The target is a Hedgehog/Intein (Hint) domain-containing protein from Roseobacteraceae.

Target sequence: MVSYDNALLPMVPHHGDEKMFGWKMTIQHHHRSTETTGAFDGGRSQLTHGLMAGTNVASNLGWRAIDALAVGDKVLTFDNGMKEITEIRRVSMWIDAADTEEALWPVIVPAEVLGNRDELVLLGDQGVLVESDAVSDAHGDPFAVIPACALVGVRGIHRRQPQQHVELIAVHFEKEQIIYAEGGALLHCPRDMSTLDKFLDQPDSAYDVLSIKDAAFLAECLVVEDQITTTGGWTDARSAVMAC

Starting minibinder sequence: PADDDGLTDEEFVRKVFNEKDDPDHIIDAFNMIEAWFRARGRTEIPWRRVSRMLRKRQRELAEAWRRDRRR

Predicted complex (target, then binder):
Amino acid sequence: MVSYDNALLPMVPHHGDEKMFGWKMTIQHHHRSTETTGAFDGGRSQLTHGLMAGTNVASNLGWRAIDALAVGDKVLTFDNGMKEITEIRRVSMWIDAADTEEALWPVIVPAEVLGNRDELVLLGDQGVLVESDAVSDAHGDPFAVIPACALVGVRGIHRRQPQQHVELIAVHFEKEQIIYAEGGALLHCPRDMSTLDKFLDQPDSAYDVLSIKDAAFLAECLVVEDQITTTGGWTDARSAVMAC
Amino acid sequence: PADDDGLTDEEFVRKVFNEKDDPDHIIDAFNMIEAWFRARGRTEIPWRRVSRMLRKRQRELAEAWRRDRRR
């Protein structure tokens, strides 16, 4: 099934807007300069992170919906205390369940499985900080960043067919950060890529951001670790995850 | 605040997280810790260490809770 047919929605005209009359900065606030690259690599590759409107994040003024934050507001970060938001991007994704392939469905994190008090709905590419004995054994620090999609099948995390288009809010800081969402889930906010000239001066990340292959392996380790923690021995992996 | 100069940074942070171990109170805990350091004229706060202490504490509590429930 081809999921790209959803791109025939009213959003098709935005292709003509951006290139028709040269490169002037026509106000493209309707599209946020989102470029459609095709169903296989789609517009979802335009965002490396982003949270659904209404998702609560820890700020200096309490738990606040991410869509209520503004540039200059301070957000609690895992490594650096309160840090000021330097840029916000808002993107509307036109996900149609009938035409959206399952690999592009949002990832659903049930309440409590990643420290979140309430259910989280994440982009598959959204980085999540996870804790694992396998990482601690290899590096001395138990934390690694993996994409949410690598966690599908762990602790009841699954994909769910979207019902309608969604608004995503991506916040940026001066430097890469991990923020608190929905009570305690730890979500990665990567560097603003518009500053690529800094690439040579820095190591990549202060976090162990895993490749897809390594993330898949770590996900398997988490299943095993959950089994041991739940029963002190081997159990059905699905049962152990749901018990957590 | 009724700060006690006899506490090390680590001891104070541990005390705060023992008292505020609920997700709804994380922001308050971090604000208290910031106030502690500021009251002592500290301009740099070791937030990475503070956050790791929180997660270690939460993990310890979760493990202890699971052991008690298996009885």

All structures and binding effects described here come from computation, not from measurement.

## Round 1: p.Trp47Arg

Status of p.Trp47Arg: predicted affinity is diminished versus the reference, initially the starting design. In binder helix 3, Trp47 lies against target loop residues Asn80 and Gly81, whereas arginine meets Asp79 and Asn80 and loses Gly81. The broad, flat indole probably fits this loop better than a flexible charged chain, even with an aspartate nearby. Trp47 stays.

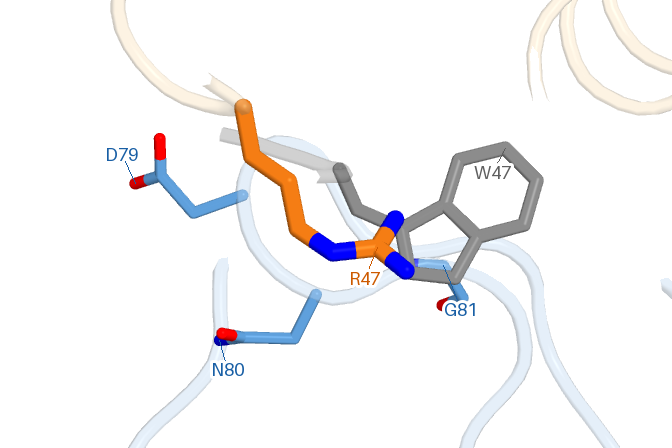
Close-up of p.Trp47Arg, with the old side chain in gray, the new one in orange and target residues Asp79, Asn80 and Gly81 in blue. These views use one predicted model apiece and draw its polar contacts as dashes; the discussion ignores those that don't recur across predictions.

## Round 2: p.Ile26Ser

Our calculations indicate that p.Ile26Ser is roughly neutral toward complex formation. Ile26, in binder helix 2, contacts target Leu76, while the smaller, polar serine only grazes target Trp63. Elsewhere, binder Trp47 and Arg48 gain contacts with target Asp79 and Phe78, respectively, binder Arg52 moves its salt bridge from Asp141 to Glu131, and binder Arg55 leaves Phe143. These gains and losses may cancel. Ile26 is kept.

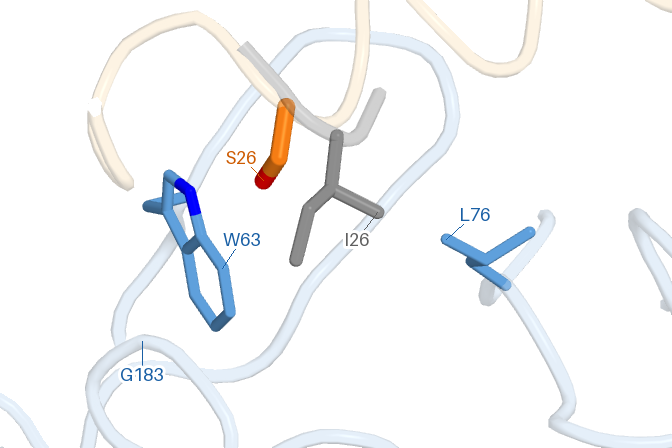
The p.Ile26Ser substitution beside target Trp63, Leu76 and Gly183.

## Round 3: p.Phe30Leu

The p.Phe30Leu variant shows reduced predicted binding. Phe30, in binder helix 2, rests on the target strand residue Leu76. Leucine keeps that contact and adds target Tyr180, and binder helix 3 also gains contacts, so the contacts alone do not explain the decline. The shape of the phenyl ring may matter. Phe30 remains.

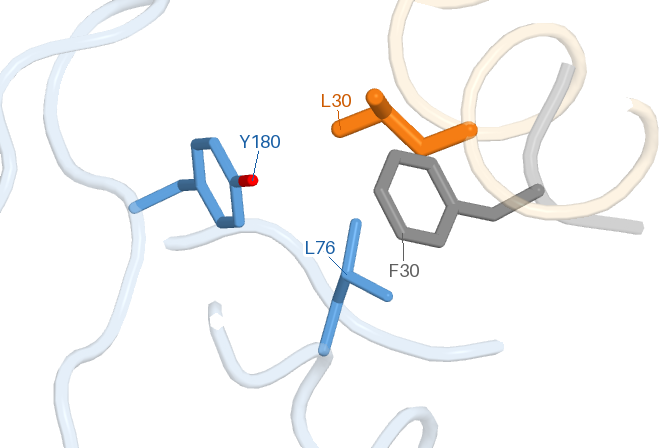
The p.Phe30Leu substitution with target Leu76 and Tyr180.

## Round 4: p.Arg52Lys

The p.Arg52Lys change is predicted to help binding. At this position in binder helix 3, both side chains form a salt bridge with target Asp141, but lysine lies against target Phe143 where arginine meets Phe78. The slimmer lysine may fit this aromatic patch more easily while preserving the charge pair. The variant becomes the reference.

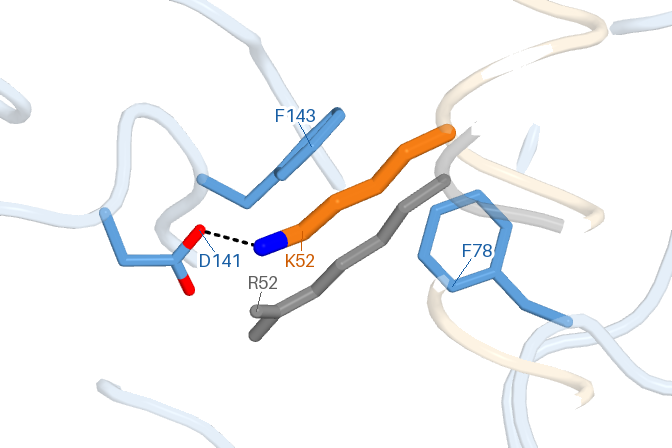
The p.Arg52Lys substitution among target Phe78, Asp141 and Phe143.

## Round 5: p.Asp22Glu

Status of p.Asp22Glu: predicted affinity is essentially retained. Asp22, in a binder loop, makes only glancing contact with target Arg117, and the longer glutamate finds no lasting partner. The position appears to contribute little directly, and Asp22 is kept.

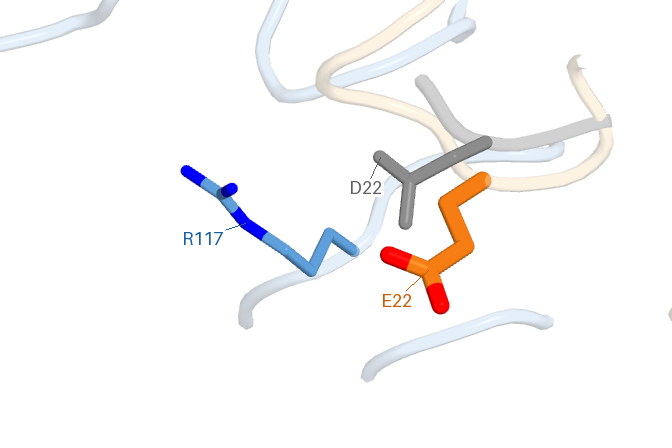
The p.Asp22Glu substitution near target Arg117.

## Round 6: p.Ser51Met

Our calculations indicate that p.Ser51Met strongly disfavors complex formation. Ser51, in binder helix 3, sits against target Phe78 and forms hydrogen bonds with its backbone and with target Tyr180. Methionine still touches Phe78 but makes neither bond. The site seems to require a small hydroxyl-bearing residue, which a long nonpolar chain cannot replace. Ser51 stays.

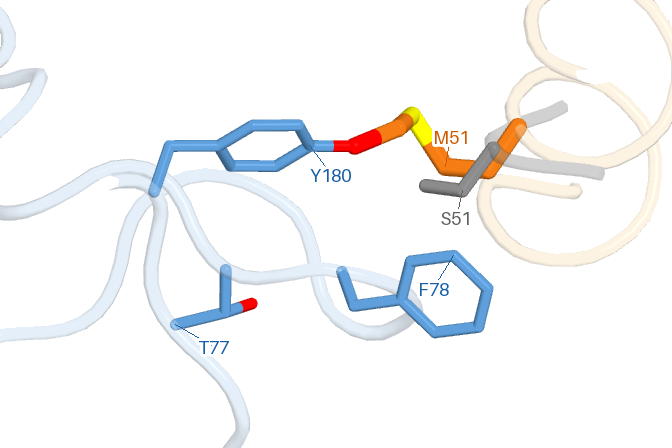
The p.Ser51Met substitution with target Thr77, Phe78 and Tyr180.

## Round 7: p.Arg59Met

The p.Arg59Met variant shows largely unchanged predicted binding. Arg59, in binder helix 3, forms a salt bridge with the target strand residue Glu131. Methionine gives this up and merely brushes target Arg238. The bridge may yield little net benefit, as is common for charge pairs that compete with water. The reference keeps Arg59.

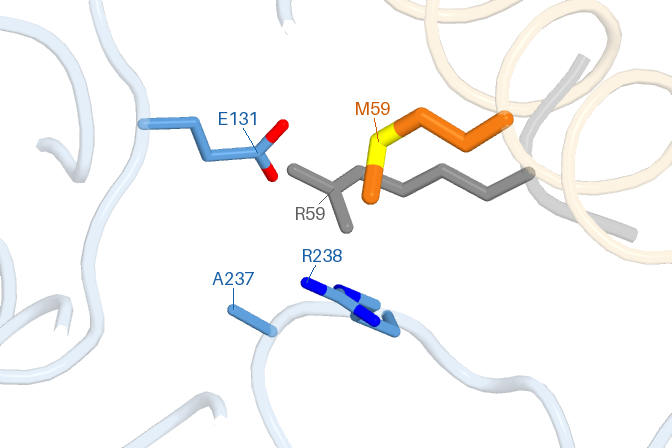
The p.Arg59Met substitution alongside target Glu131, Ala237 and Arg238.

## Round 8: p.Arg48Leu

The p.Arg48Leu change is expected to hurt binding. Arg48, in binder helix 3, lies along target Phe78 and Asp79 and forms salt bridges with Asp79 and Asp141. Leucine preserves the packing but cannot pair with either carboxylate, which suggests that positive charge matters between these acidic loop residues. Arg48 is retained.

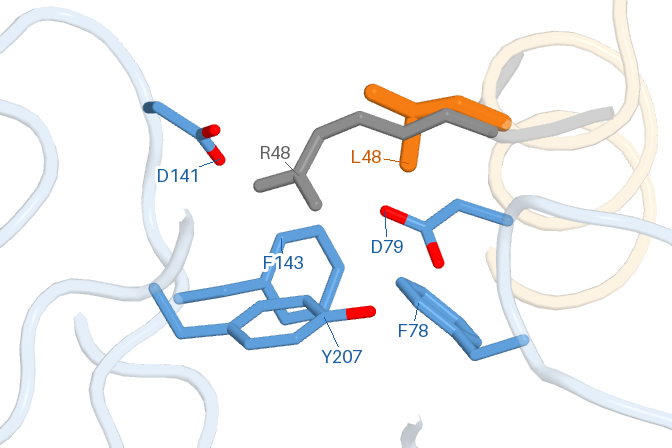
The p.Arg48Leu substitution among target Phe78, Asp79, Asp141, Phe143 and Tyr207.

## Round 9: p.Arg55Pro

Status of p.Arg55Pro: computed affinity is diminished versus the reference. Arg55, in binder helix 3, contacts target Leu186, whereas proline meets target Phe78 and Phe143. The binder repositions, its Asp24 gaining a backbone hydrogen bond to target Trp63 and its Lys52 reaching target Phe78. Proline lacks an amide hydrogen and may distort the middle of this helix, a cost that the new contacts apparently do not repay. Arg55 stays.

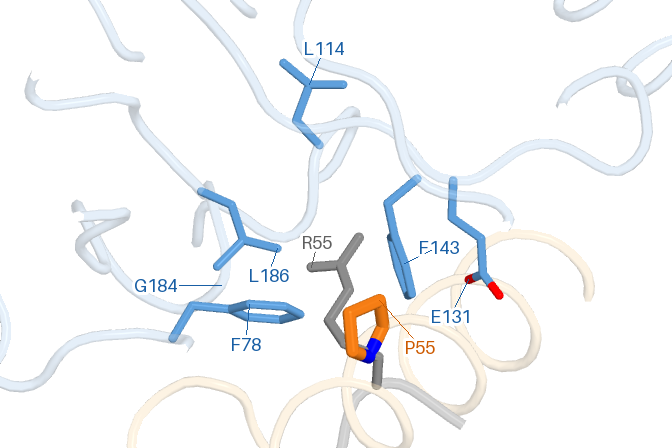
The p.Arg55Pro substitution with target residues including Phe78, Glu131, Phe143 and Leu186.

## Round 10: p.Trp47Gln

Our calculations indicate that p.Trp47Gln greatly disfavors complex formation. Binder Trp47 spans target Asp79, Asn80 and Gly81 in the current reference, and glutamine reaches the same residues, so no lost partner accounts for the drop. Together with the arginine result, this suggests that the loop needs the rigid surface of the indole. Trp47 is again kept.

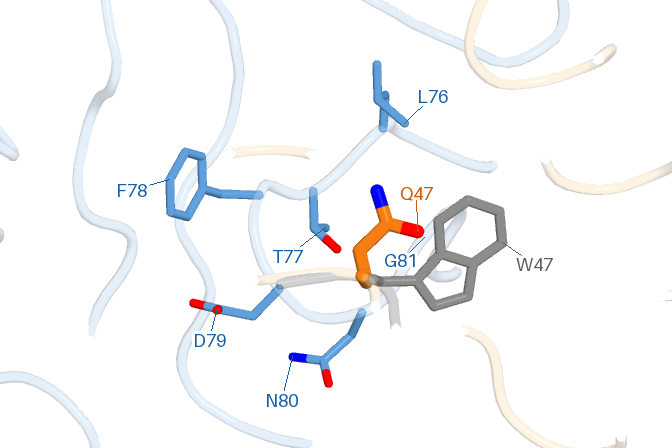
The p.Trp47Gln substitution beside the target segment from Leu76 to Gly81.

## Round 11: p.Phe30Trp

The p.Phe30Trp variant shows sharply reduced predicted binding. Like leucine at this helix 2 position, tryptophan maintains the contact with target Leu76 and adds Tyr180. Because a smaller aliphatic residue and a larger aromatic one both fare worse, the site probably selects for the size and shape of phenylalanine beyond simple hydrophobicity. The reference is unchanged.

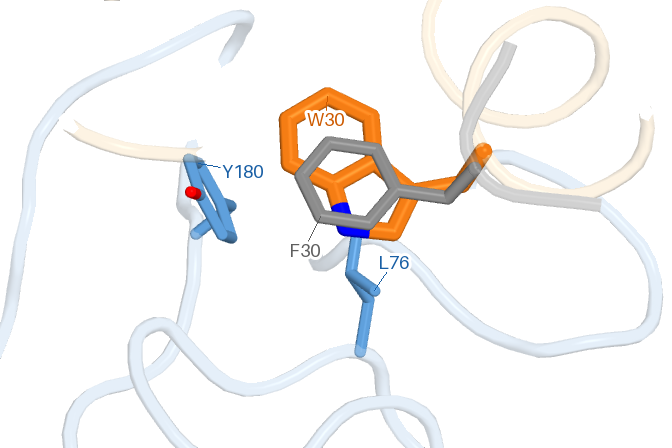
The p.Phe30Trp substitution next to target Leu76 and Tyr180.

## Round 12: p.Asn18Arg

The p.Asn18Arg change is predicted to be about neutral for binding. Neither side chain at this position in binder helix 1 engages the target consistently, so the added charge presumably has nothing to pair with. Asn18 remains.

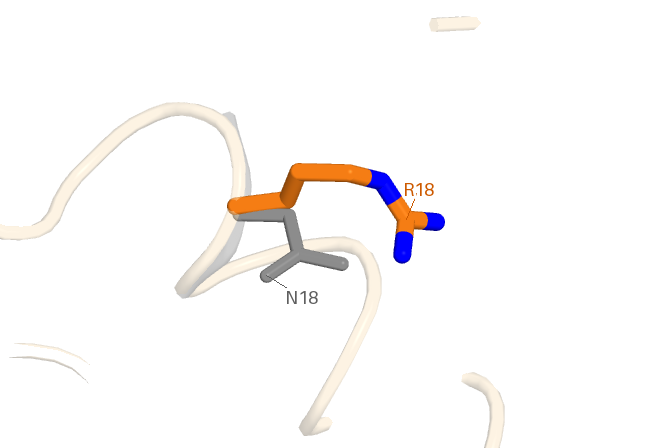
The p.Asn18Arg substitution, with no target residue near enough to be drawn.

## Round 13: p.Asp21Ala

Status of p.Asp21Ala: predicted affinity is improved over the reference. Asp21, in a binder loop, has no persistent target contact, and alanine only skims target Val241, which hardly explains the gain. Removing a negative charge or altering the loop's preferred shape may help indirectly. Ala21 is carried forward with Lys52.

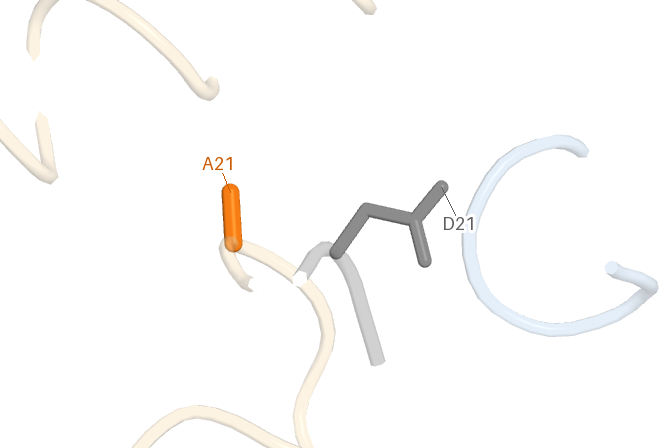
The p.Asp21Ala substitution, with no target residue within drawing range.

## Round 14: p.Leu61Glu

Our calculations indicate that p.Leu61Glu is approximately neutral toward complex formation. Leu61, in binder helix 3, has a marginal contact with target Val241 that glutamate does not maintain. Tolerance of a charged residue here suggests that this hydrophobic contact adds little. Leu61 is kept.

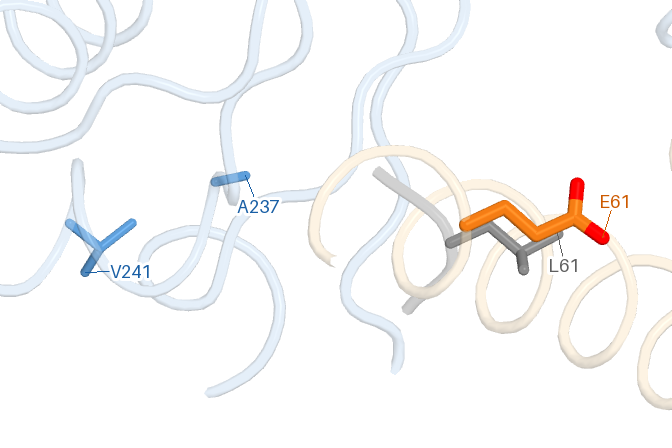
The p.Leu61Glu substitution near target Ala237 and Val241.

## Round 15: p.Ile27Pro

The p.Ile27Pro variant shows improved predicted binding. In binder helix 2, proline nestles against target Ala58, Gly62 and Trp63, as isoleucine does. The binder settles differently, however, and its Asn31 gains a hydrogen bond to the backbone of target Asn60. Proline is generally better tolerated near the start of a helix than in its middle, and its compact ring may let helix 2 approach this target loop. Pro27 joins the reference.

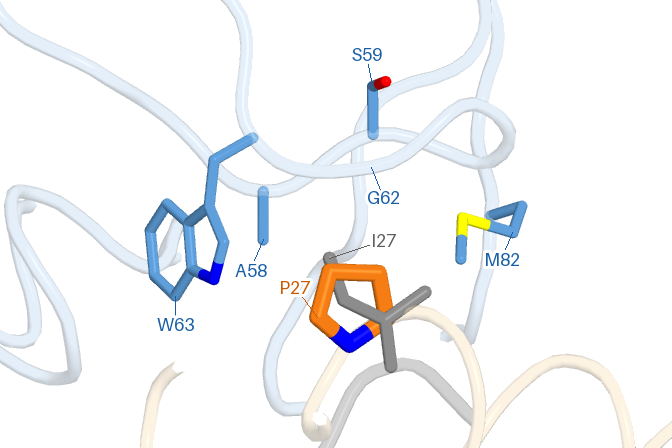
The p.Ile27Pro substitution among target Ala58, Ser59, Gly62, Trp63 and Met82.

## Final design and target preferences

The highest-ranked variant is p.Asp21Ala + p.Ile27Pro + p.Arg52Lys. Its predicted binding is far better than that of the starting design, and its interface is modelled with confidence.

Final sequence: PADDDGLTDEEFVRKVFNEKADPDHIPDAFNMIEAWFRARGRTEIPWRRVSKMLRKRQRELAEAWRRDRRR

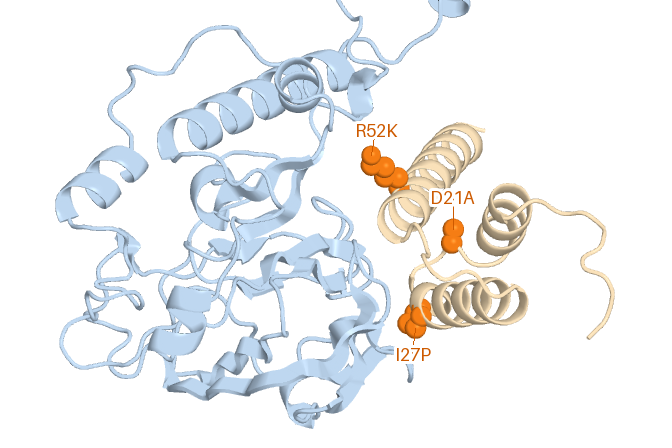
The whole final complex, with the target in pale blue, the binder in pale orange and the side chains that differ from the start as orange spheres.

The predictions favor a binder whose helix 3 engages the target loop from Phe78 to Gly81 and the nearby Asp141 and Phe143. This calls for a broad indole at binder position 47, a positive side chain at 48 to pair with target Asp79 and Asp141, and a small hydrogen-bonding serine at 51. Lysine is preferred to arginine at 52, and arginine to proline at 55. In helix 2, the predictions favor phenylalanine at 30 against target Leu76 and proline at 27 against target Ala58, Gly62 and Trp63. Alanine is preferred to aspartate at binder position 21, for unclear reasons.

The changes to avoid in the binder are flexible polar residues at 47, loss of charge at 48, nonpolar bulk at 51, a smaller or larger hydrophobic residue at 30, and proline at 55. Binder positions 18, 22, 26, 59 and 61 each tolerate the one substitution tried, with no clear predicted benefit.